A binder for this site on a P-II family nitrogen regulator from Actinomycetota has to grip a surface with few large side chains to hold. The site is mostly helical and rich in alanine, glycine, serine and threonine, with a leucine, an isoleucine and a few charged groups among them.

Target sequence: MKRIEAIIRPERLGQVAALLESAGINGFTITDVRGHGSSPQATGEYRGHQYQMLVAHKLLVSVFVEDDELDTAIAAIAGGATTGKAGDGFVAVSEVTATYRISTGAVEPTTP

Starting design, a 67-residue minibinder: SKTLRELVLDYFGMAIAEAKTEARVDEIDGWFRYWMAATGESAKVPDVKAVFQKMIDRKQEIREENN

Modelled complex:
């Protein structure tokens, strides 16, 4: 089993969710985050002074997938999230050694 | 090893094959066209053209299944 963590633009969530759901991948979590990255920095003004915003509002999408779903999930996120501009985010993948369903205590299969 | 572009093309191919209605194929078409515009892809490139051909073929299959 794999864990996918993706940083995406907030306005792309609808398309990312649609593509994941279309592939039968429905168990994903969304967290509001602020990131310092390669996006063009926004300029703000306060009392006549310009300043540069150091962070941007992004979403963290977290999803757990079986190994045979990994490529499909990455493609769904990338296909939904891209705008073609710097600051589109990134996708990271990690191994998950075990999962437990809290309601039943069931261990989801992961191969050693 | 597949590039990200290749993974996205495979995703659309699979989504089309699993679509049960023409309306679903049209929805997938809209998602694909957005991705193409965002990434600068062309409908003249053979593997992109193949995805559009899969949409045409799938809609015809659905029409025949509904007779």
């Amino acid at each position: 089993m794999k864990r996918i963590e993706a940083i995406i633009r907030p306005e792309r969530l609808g398309q990312v969710a649609a593509l994941l759901e279309s592939a039968g991948i429905n168990g994903f979590t969304i967290t509001d985050v602020r990131g310092h990255g390669s996006s063009p920095q926004a300029t703000g003004e306060y009392r006549g002074h310009q300043y540069q915003m150091l962070v941007a509002h992004k979403l963290l999408v977290s999803v757990f997938v079986e190994d045979d779903e990994l490529d499909t999930a990455i493609a769904a996120i990338a296909g939904g999230a891209t705008t073609g501009k710097a600051g589109d985010g990134f996708v990271a993948v990690s191994e998950v050694t075990a999962t437990y369903r809290i309601s039943t205590g069931a261990v989801e299969p992961t191969t050693p | 090893s597949k590039t990200l572009r290749e993974l996205v093309l495979d995703y659309f191919g699979m989504a089309i094959a699993e679509a049960k209605t023409e309306a679903r194929v049209d929805e997938i078409d809209g998602w694909f066209r957005y991705w193409m515009a965002a990434t600068g892809e062309s409908a003249k490139v053979p593997d992109v053209k193949a995805v559009f051909q899969k949409m045409i073929d799938r809609k015809q299959e659905i029409r025949e299944e509904n007779n």

The binder's first helix lies against target Leu19 and the stretch from Asp71 to Gly79. Its second helix reaches from target Ser22 toward Arg12 and the loop carrying Thr82 and Thr83. All structures and effects on binding described here are computed predictions, not measurements. Each variant is made from the current lead, which at first is the starting design.

## Variant 1: Tyr34→Gln

Binder Tyr34, on the second helix, rests against target Arg12 and hydrogen bonds to both that residue and the Thr82 backbone. With glutamine here, predicted binding goes down. The variant has no reliable modelled placement, but in this setting the tyrosine's hydrogen bonds may be worth keeping.

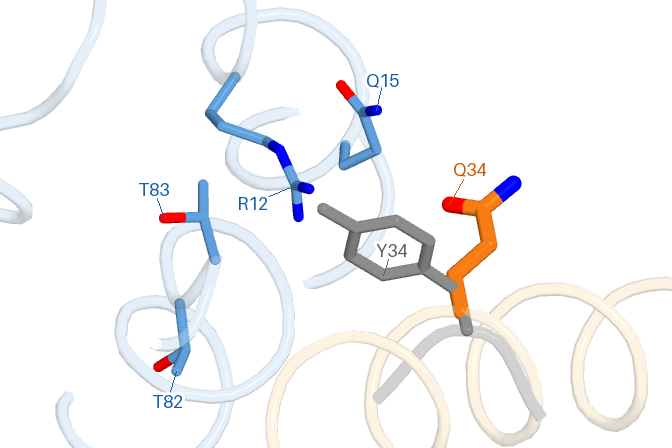
Tyr34→Gln, with the old side chain in gray, the new one in orange, and target Arg12, Gln15, Thr82 and Thr83 in blue. These views use one predicted model apiece and draw its polar contacts as dashes; a bond that most other predictions lack is treated as absent in the text.

## Variant 2: Trp35→Thr

Threonine replaces binder Trp35, which lies over target Gly79. The predicted outcome is a decline in binding, and the new contacts are uncertain. Glycine leaves backbone exposed for a broad ring to cover, and threonine is probably too short to do so.

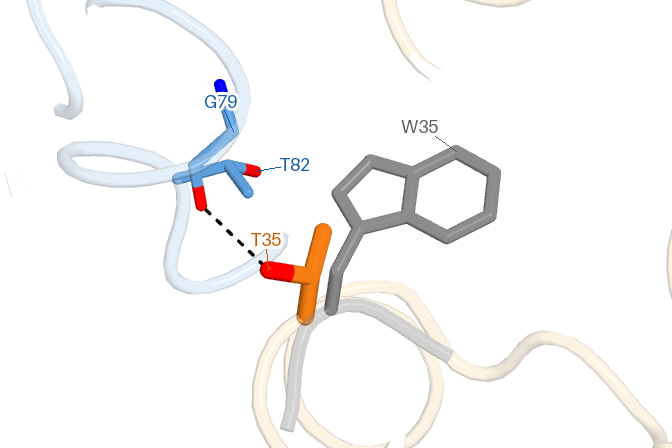
Trp35→Thr beside target Gly79 and Thr82.

## Variant 3: Val8→Ala

On the binder's first helix, Val8 meets target Ala75 and Gly79. After the change to alanine, the binder is expected to show a large loss in affinity relative to the current lead. No dependable arrangement emerges. With such small residues opposite, removing two methyl groups likely leaves a gap.

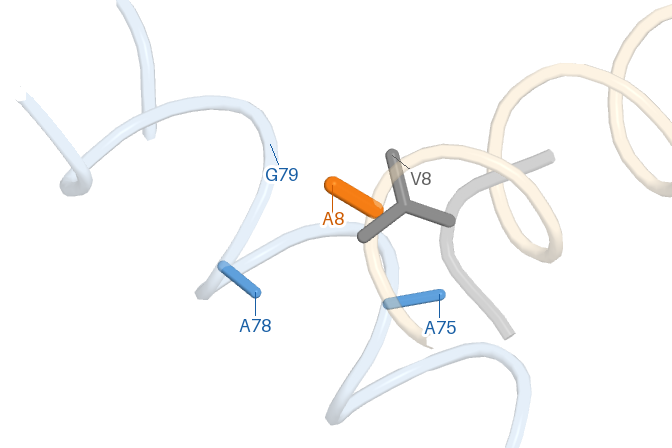
Val8→Ala with target Ala75, Ala78 and Gly79.

## Variant 4: Leu4→Tyr

Binder Leu4, near the beginning of the first helix, touches target Ala78. With tyrosine in its place, computed binding drops sharply. How this variant sits is unclear, though a long, rigid ring may fit poorly where a compact aliphatic group rests.

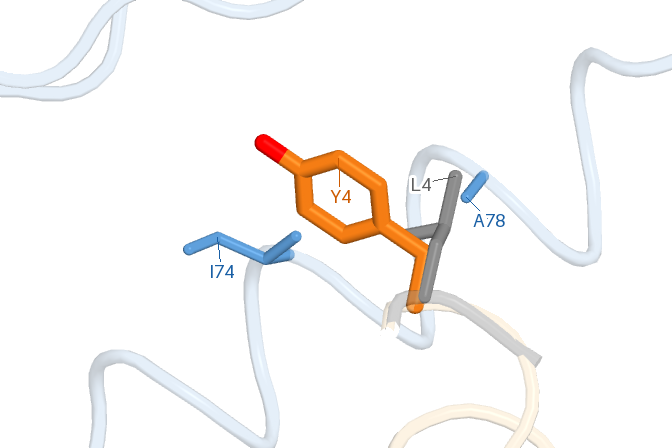
Leu4→Tyr, laid onto the earlier design's pose, with target Ile74 and Ala78.

## Variant 5: Tyr11→Val

Valine replaces binder Tyr11, a first-helix residue that contacts target Leu19, Ala75 and Ala76 and hydrogen bonds to the Leu19 backbone. The result is a large predicted improvement, and this variant becomes the current lead.

Val11 touches the same nonpolar residues without the hydrogen bond. Binder Leu4 now also reaches target Ile74 and Ala75, and binder Phe12 meets target Leu19. On the binder's second helix, Arg24 loses its hydrogen bond to target Ser22, and Trp31 leaves target Leu19 and Ser22. The smaller side chain seems to let the first helix settle more snugly, outweighing those losses.

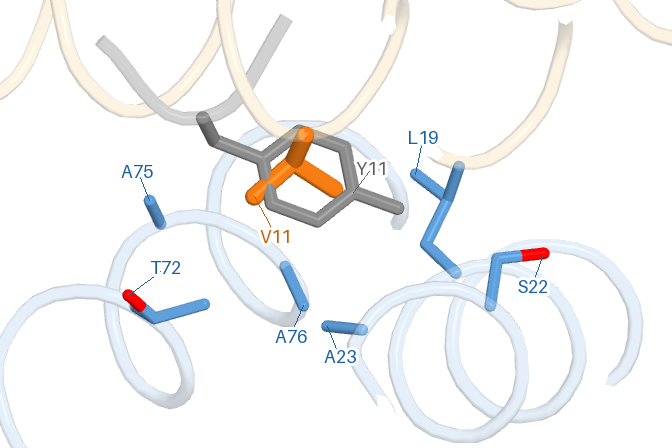
Tyr11→Val among target Leu19, Ser22, Ala23, Thr72, Ala75 and Ala76.

## Variant 6: Leu4→Arg

Binder Leu4 now covers target Ile74, Ala75 and Ala78. After the change to arginine, modelled affinity falls far below that of the current lead. The binder cannot be placed with confidence, but a charged group is plausibly a poor match for this nonpolar patch.

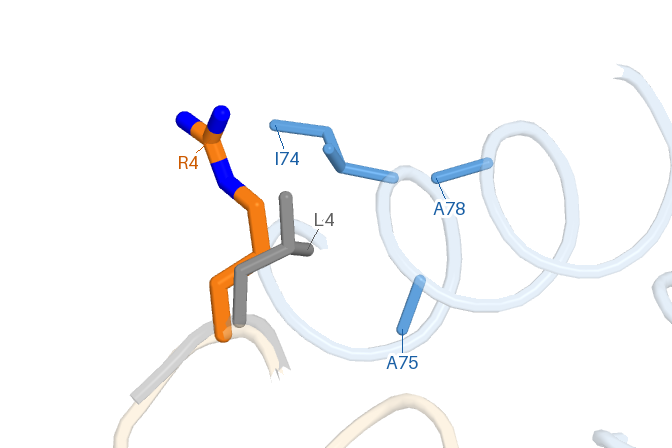
Leu4→Arg, superimposed on the earlier design's pose, with target Ile74, Ala75 and Ala78.

## Variant 7: Tyr34→Gln

In the current lead, binder Tyr34 leans on target Arg12 and Thr83. With glutamine substituted, predicted binding goes up, and the change is carried forward alongside Val11.

Gln34 hydrogen bonds to target Gln15, while binder Met14 loses contact with target Thr72. The same change is unfavorable in the starting design, where the tyrosine makes hydrogen bonds of its own. With Val11 present those bonds are already gone, so giving up the ring probably costs less. The value of a change can depend on the rest of the interface.

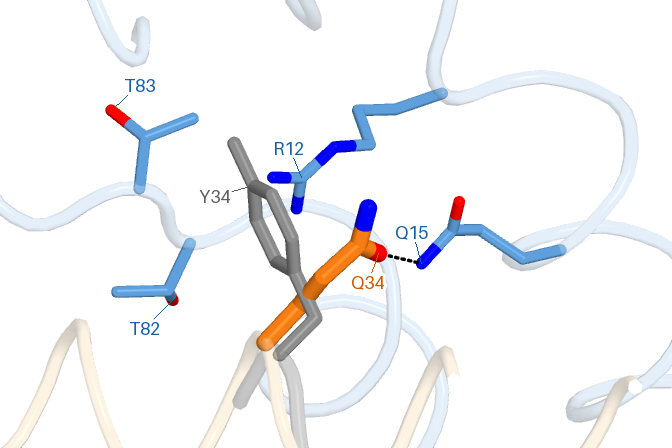
Tyr34→Gln near target Arg12, Gln15, Thr82 and Thr83.

## Variant 8: Trp31→His

Histidine replaces binder Trp31, which extends from the second helix onto target Gln15 and Ala18. The computed outcome is a steep decline in binding, with no trustworthy model of the new contacts. The smaller, more polar ring presumably buries less of the target helix.

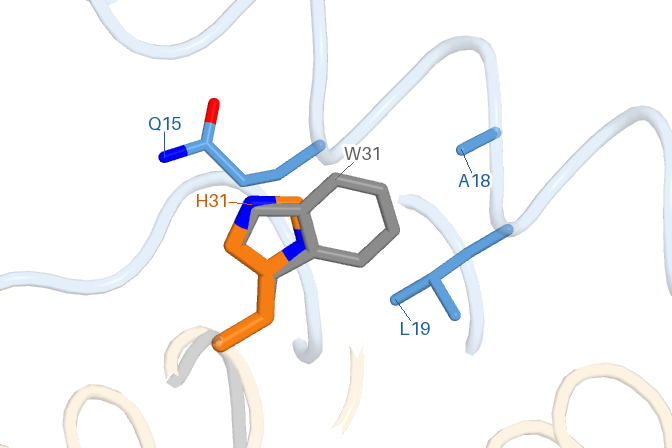
Trp31→His opposite target Gln15, Ala18 and Leu19.

## Variant 9: Ala38→Gln

Binder Ala38, late in the second helix, sits against the target loop at Thr82 and Thr83. After the change to glutamine, a large loss in affinity is predicted.

Gln38 hydrogen bonds to target Arg12 and still touches Thr83, and binder Gln34 gains contact with Arg12. The contact with Thr82 disappears, however, suggesting that a close fit to the loop matters more than an added hydrogen bond.

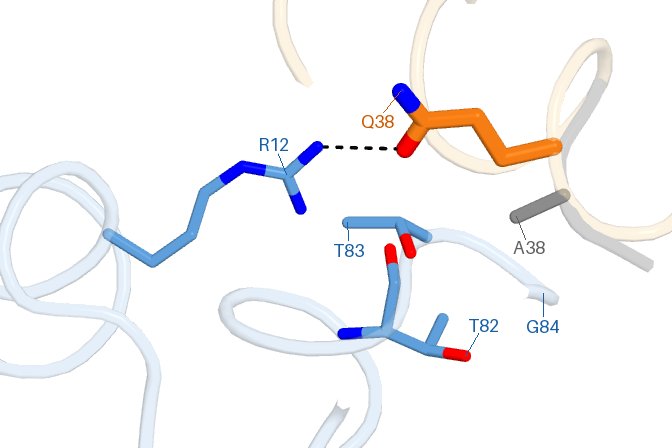
Ala38→Gln with target Arg12, Thr82, Thr83 and Gly84.

## Variant 10: Phe12→Ser

Phe12, on the binder's first helix, spans target Leu19 and Gly79. With serine here, modelled binding goes down heavily. The variant's position on the target is uncertain, but a small hydroxyl side chain is unlikely to replace the ring's hydrophobic surface.

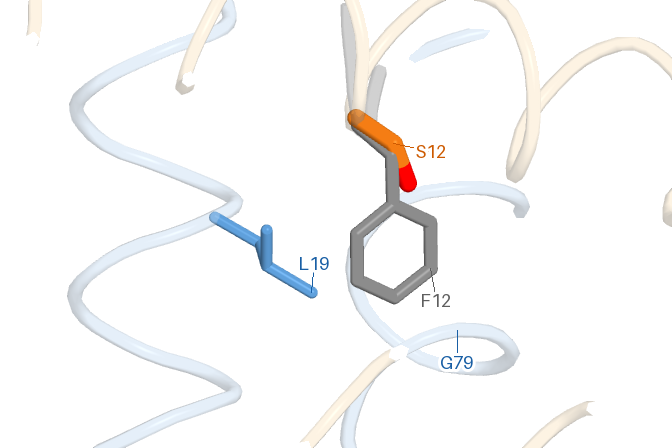
Phe12→Ser, laid onto the earlier design's pose, with target Leu19 and Gly79.

## Variant 11: Arg24→Leu

Leucine replaces binder Arg24, which only grazes target Ala18 from early in the second helix. The predicted outcome is essentially no change in binding, so arginine stays. Leu24 makes no lasting contact with the target, and there is apparently little to lose here.

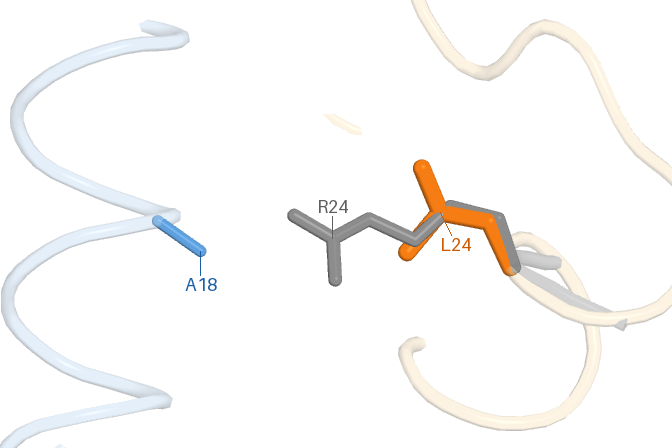
Arg24→Leu near target Ala18.

## Variant 12: Ala15→Arg

Binder Ala15, on the first helix, lightly brushes target Leu19 and Ser22. After the change to arginine, the binder is expected to have much lower affinity than the current lead.

Arg15 lies along target Ala18, Leu19 and Ser22 and hydrogen bonds to the serine, while binder Met14 loses target Ala23. These contacts do not readily explain so large a drop. Crowding or partial burial of the charge may contribute.

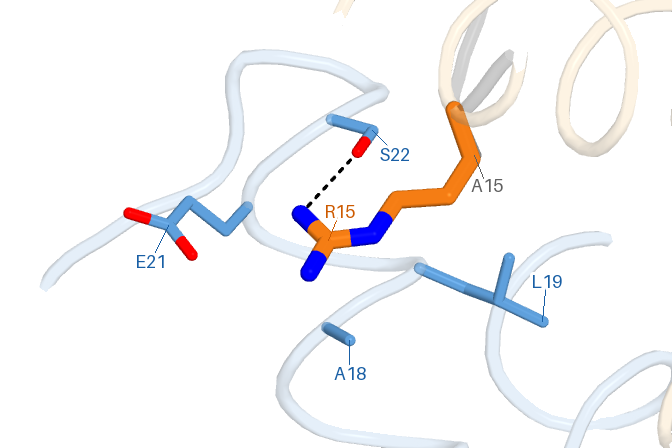
Ala15→Arg facing target Ala18, Leu19, Glu21 and Ser22.

## Variant 13: Ala38→Asp

Binder Ala38, still against target Thr82 and Thr83, becomes aspartate. Predicted binding goes down by a wide margin.

Asp38 forms a salt bridge with target Arg12 and keeps Thr83 but loses Thr82. As with glutamine, a larger polar group seems to disturb the fit to the loop, and pairing with the arginine may not repay the cost of shedding water.

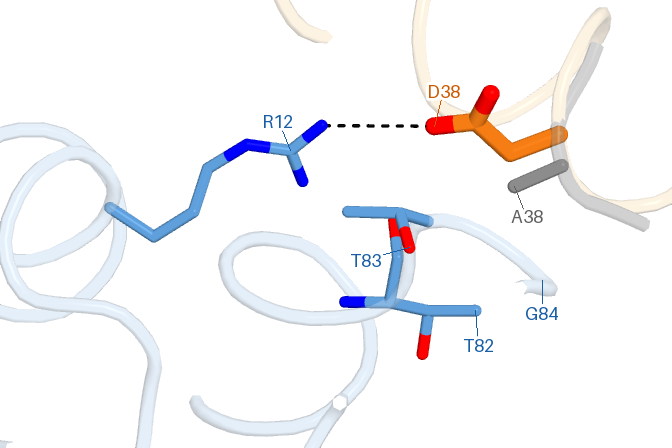
Ala38→Asp beside target Arg12, Thr82, Thr83 and Gly84.

## Variant 14: Glu18→Lys

Lysine replaces binder Glu18, which touches target Ser22 from the far end of the first helix. The computed outcome is an improvement in binding, making this variant the current lead.

Lys18 keeps that contact and adds a hydrogen bond to the Ser22 backbone. The serine lies near the C-terminal end of a target helix, where free carbonyl groups tend to welcome a positive charge. Reversing the charge may also ease repulsion from target Glu21, although no salt bridge is seen.

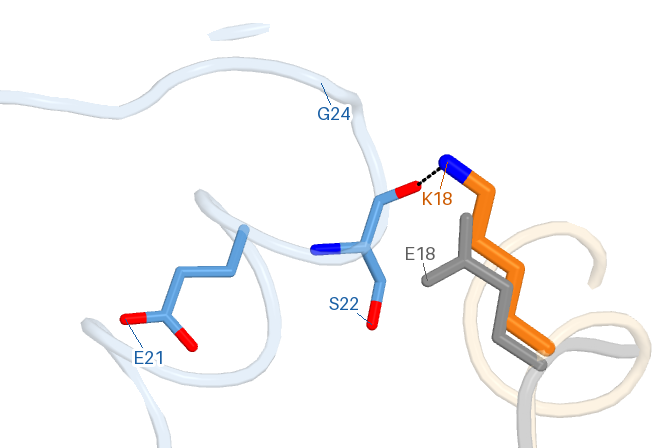
Glu18→Lys with target Glu21, Ser22 and Gly24.

## Variant 15: Arg24→Leu

With Lys18 in place, binder Arg24 still just skims target Ala18. After the change to leucine, predicted affinity is about level with the current lead, which is retained. Leu24 again finds no steady partner, so its hydrophobic surface probably goes unused.

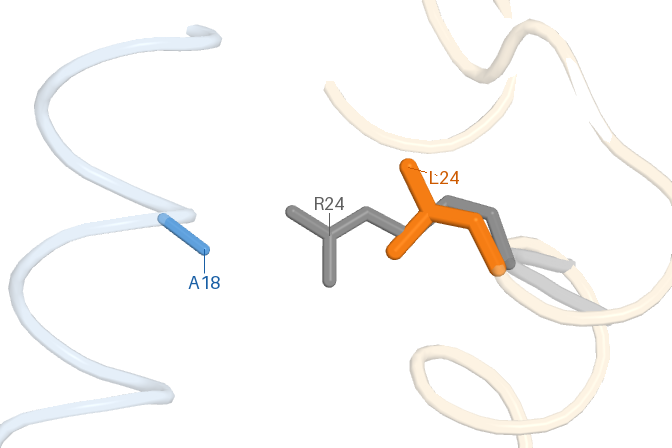
Arg24→Leu alongside target Ala18.

## Variant 16: Thr21→Ser

Binder Thr21 occupies the loop between the first two helices and has no persistent contact with the target. With serine, modelled binding stays roughly put, and the change is not kept. Ser21 is likewise clear of the target, which likely explains why the missing methyl group matters little.

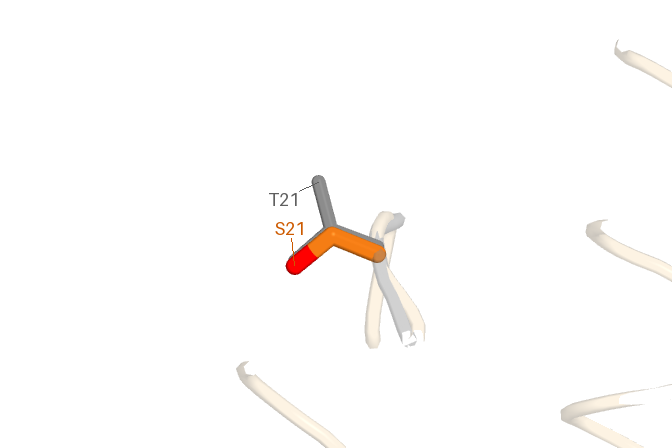
Thr21→Ser, with no target residue close enough to be drawn.

## Variant 17: Arg24→Asn

Asparagine replaces binder Arg24, whose contact with target Ala18 remains marginal. The predicted outcome is no appreciable change, and the current lead stands. Asn24 does not engage the target consistently. Similar results for charged, nonpolar and neutral polar residues suggest that this position has become peripheral.

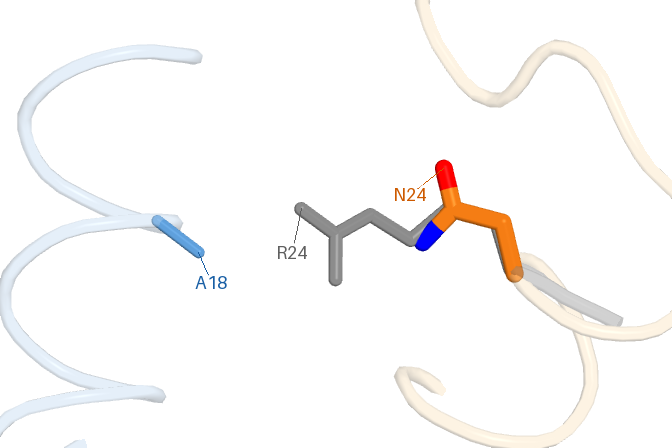
Arg24→Asn near target Ala18.

## Variant 18: Val8→Trp

Binder Val8 continues to rest on target Ala75 and Gly79. After the change to tryptophan, the binder shows a large computed loss in affinity.

Trp8 contacts target Ala75 and Ala78 and hydrogen bonds to the Ala75 backbone, but no longer covers Gly79. Binder Leu4 also loses target Ile74, and binder Phe12 loses target Gly79. The bulky ring probably wedges the helices apart. Since alanine also fares badly, this position appears to need an intermediate size.

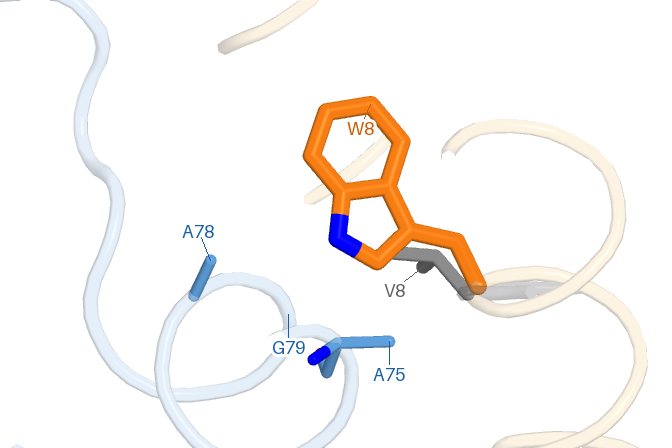
Val8→Trp against target Ala75, Ala78 and Gly79.

## The final design

The best design overall is variant 14, which carries Tyr11→Val/Glu18→Lys/Tyr34→Gln. It is predicted to bind far better than the starting design, and its interface is modelled with confidence.

Final sequence: SKTLRELVLDVFGMAIAKAKTEARVDEIDGWFRQWMAATGESAKVPDVKAVFQKMIDRKQEIREENN

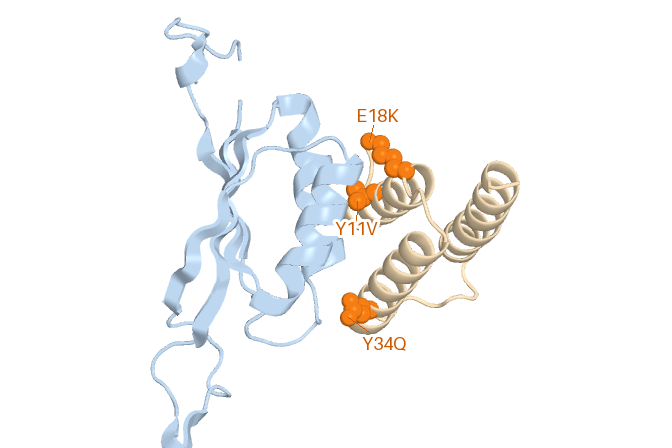
The whole final complex, with the target in pale blue, the binder in pale orange and the side chains that differ from the start as orange spheres.

## What this target wants from a binder

The predictions favor a closely fitted nonpolar face on the binder's first helix. Aliphatic Leu4 covers target Ile74, Ala75 and Ala78, and Val8 fits over target Ala75 and Gly79. A compact Val11 suits target Leu19, Ala75 and Ala76, while aromatic Phe12 bridges target Leu19 and Gly79. On the second helix, they favor the broad rings of Trp31 and Trp35, and a small Ala38 against the target loop.

Polar residues are favored at the margins, with binder Lys18 at the backbone of target Ser22 and, once Val11 is present, binder Gln34 at target Gln15. Binder positions 21 and 24 appear indifferent to the changes tried.

The predictions argue against shrinking binder positions 8, 12, 31 or 35, against large rings at 4, 8 or 11, and against arginine at 4 or 15 and glutamine or aspartate at 38. In these models, a new hydrogen bond or salt bridge at position 8, 15 or 38 does not appear to make up for a poorer fit.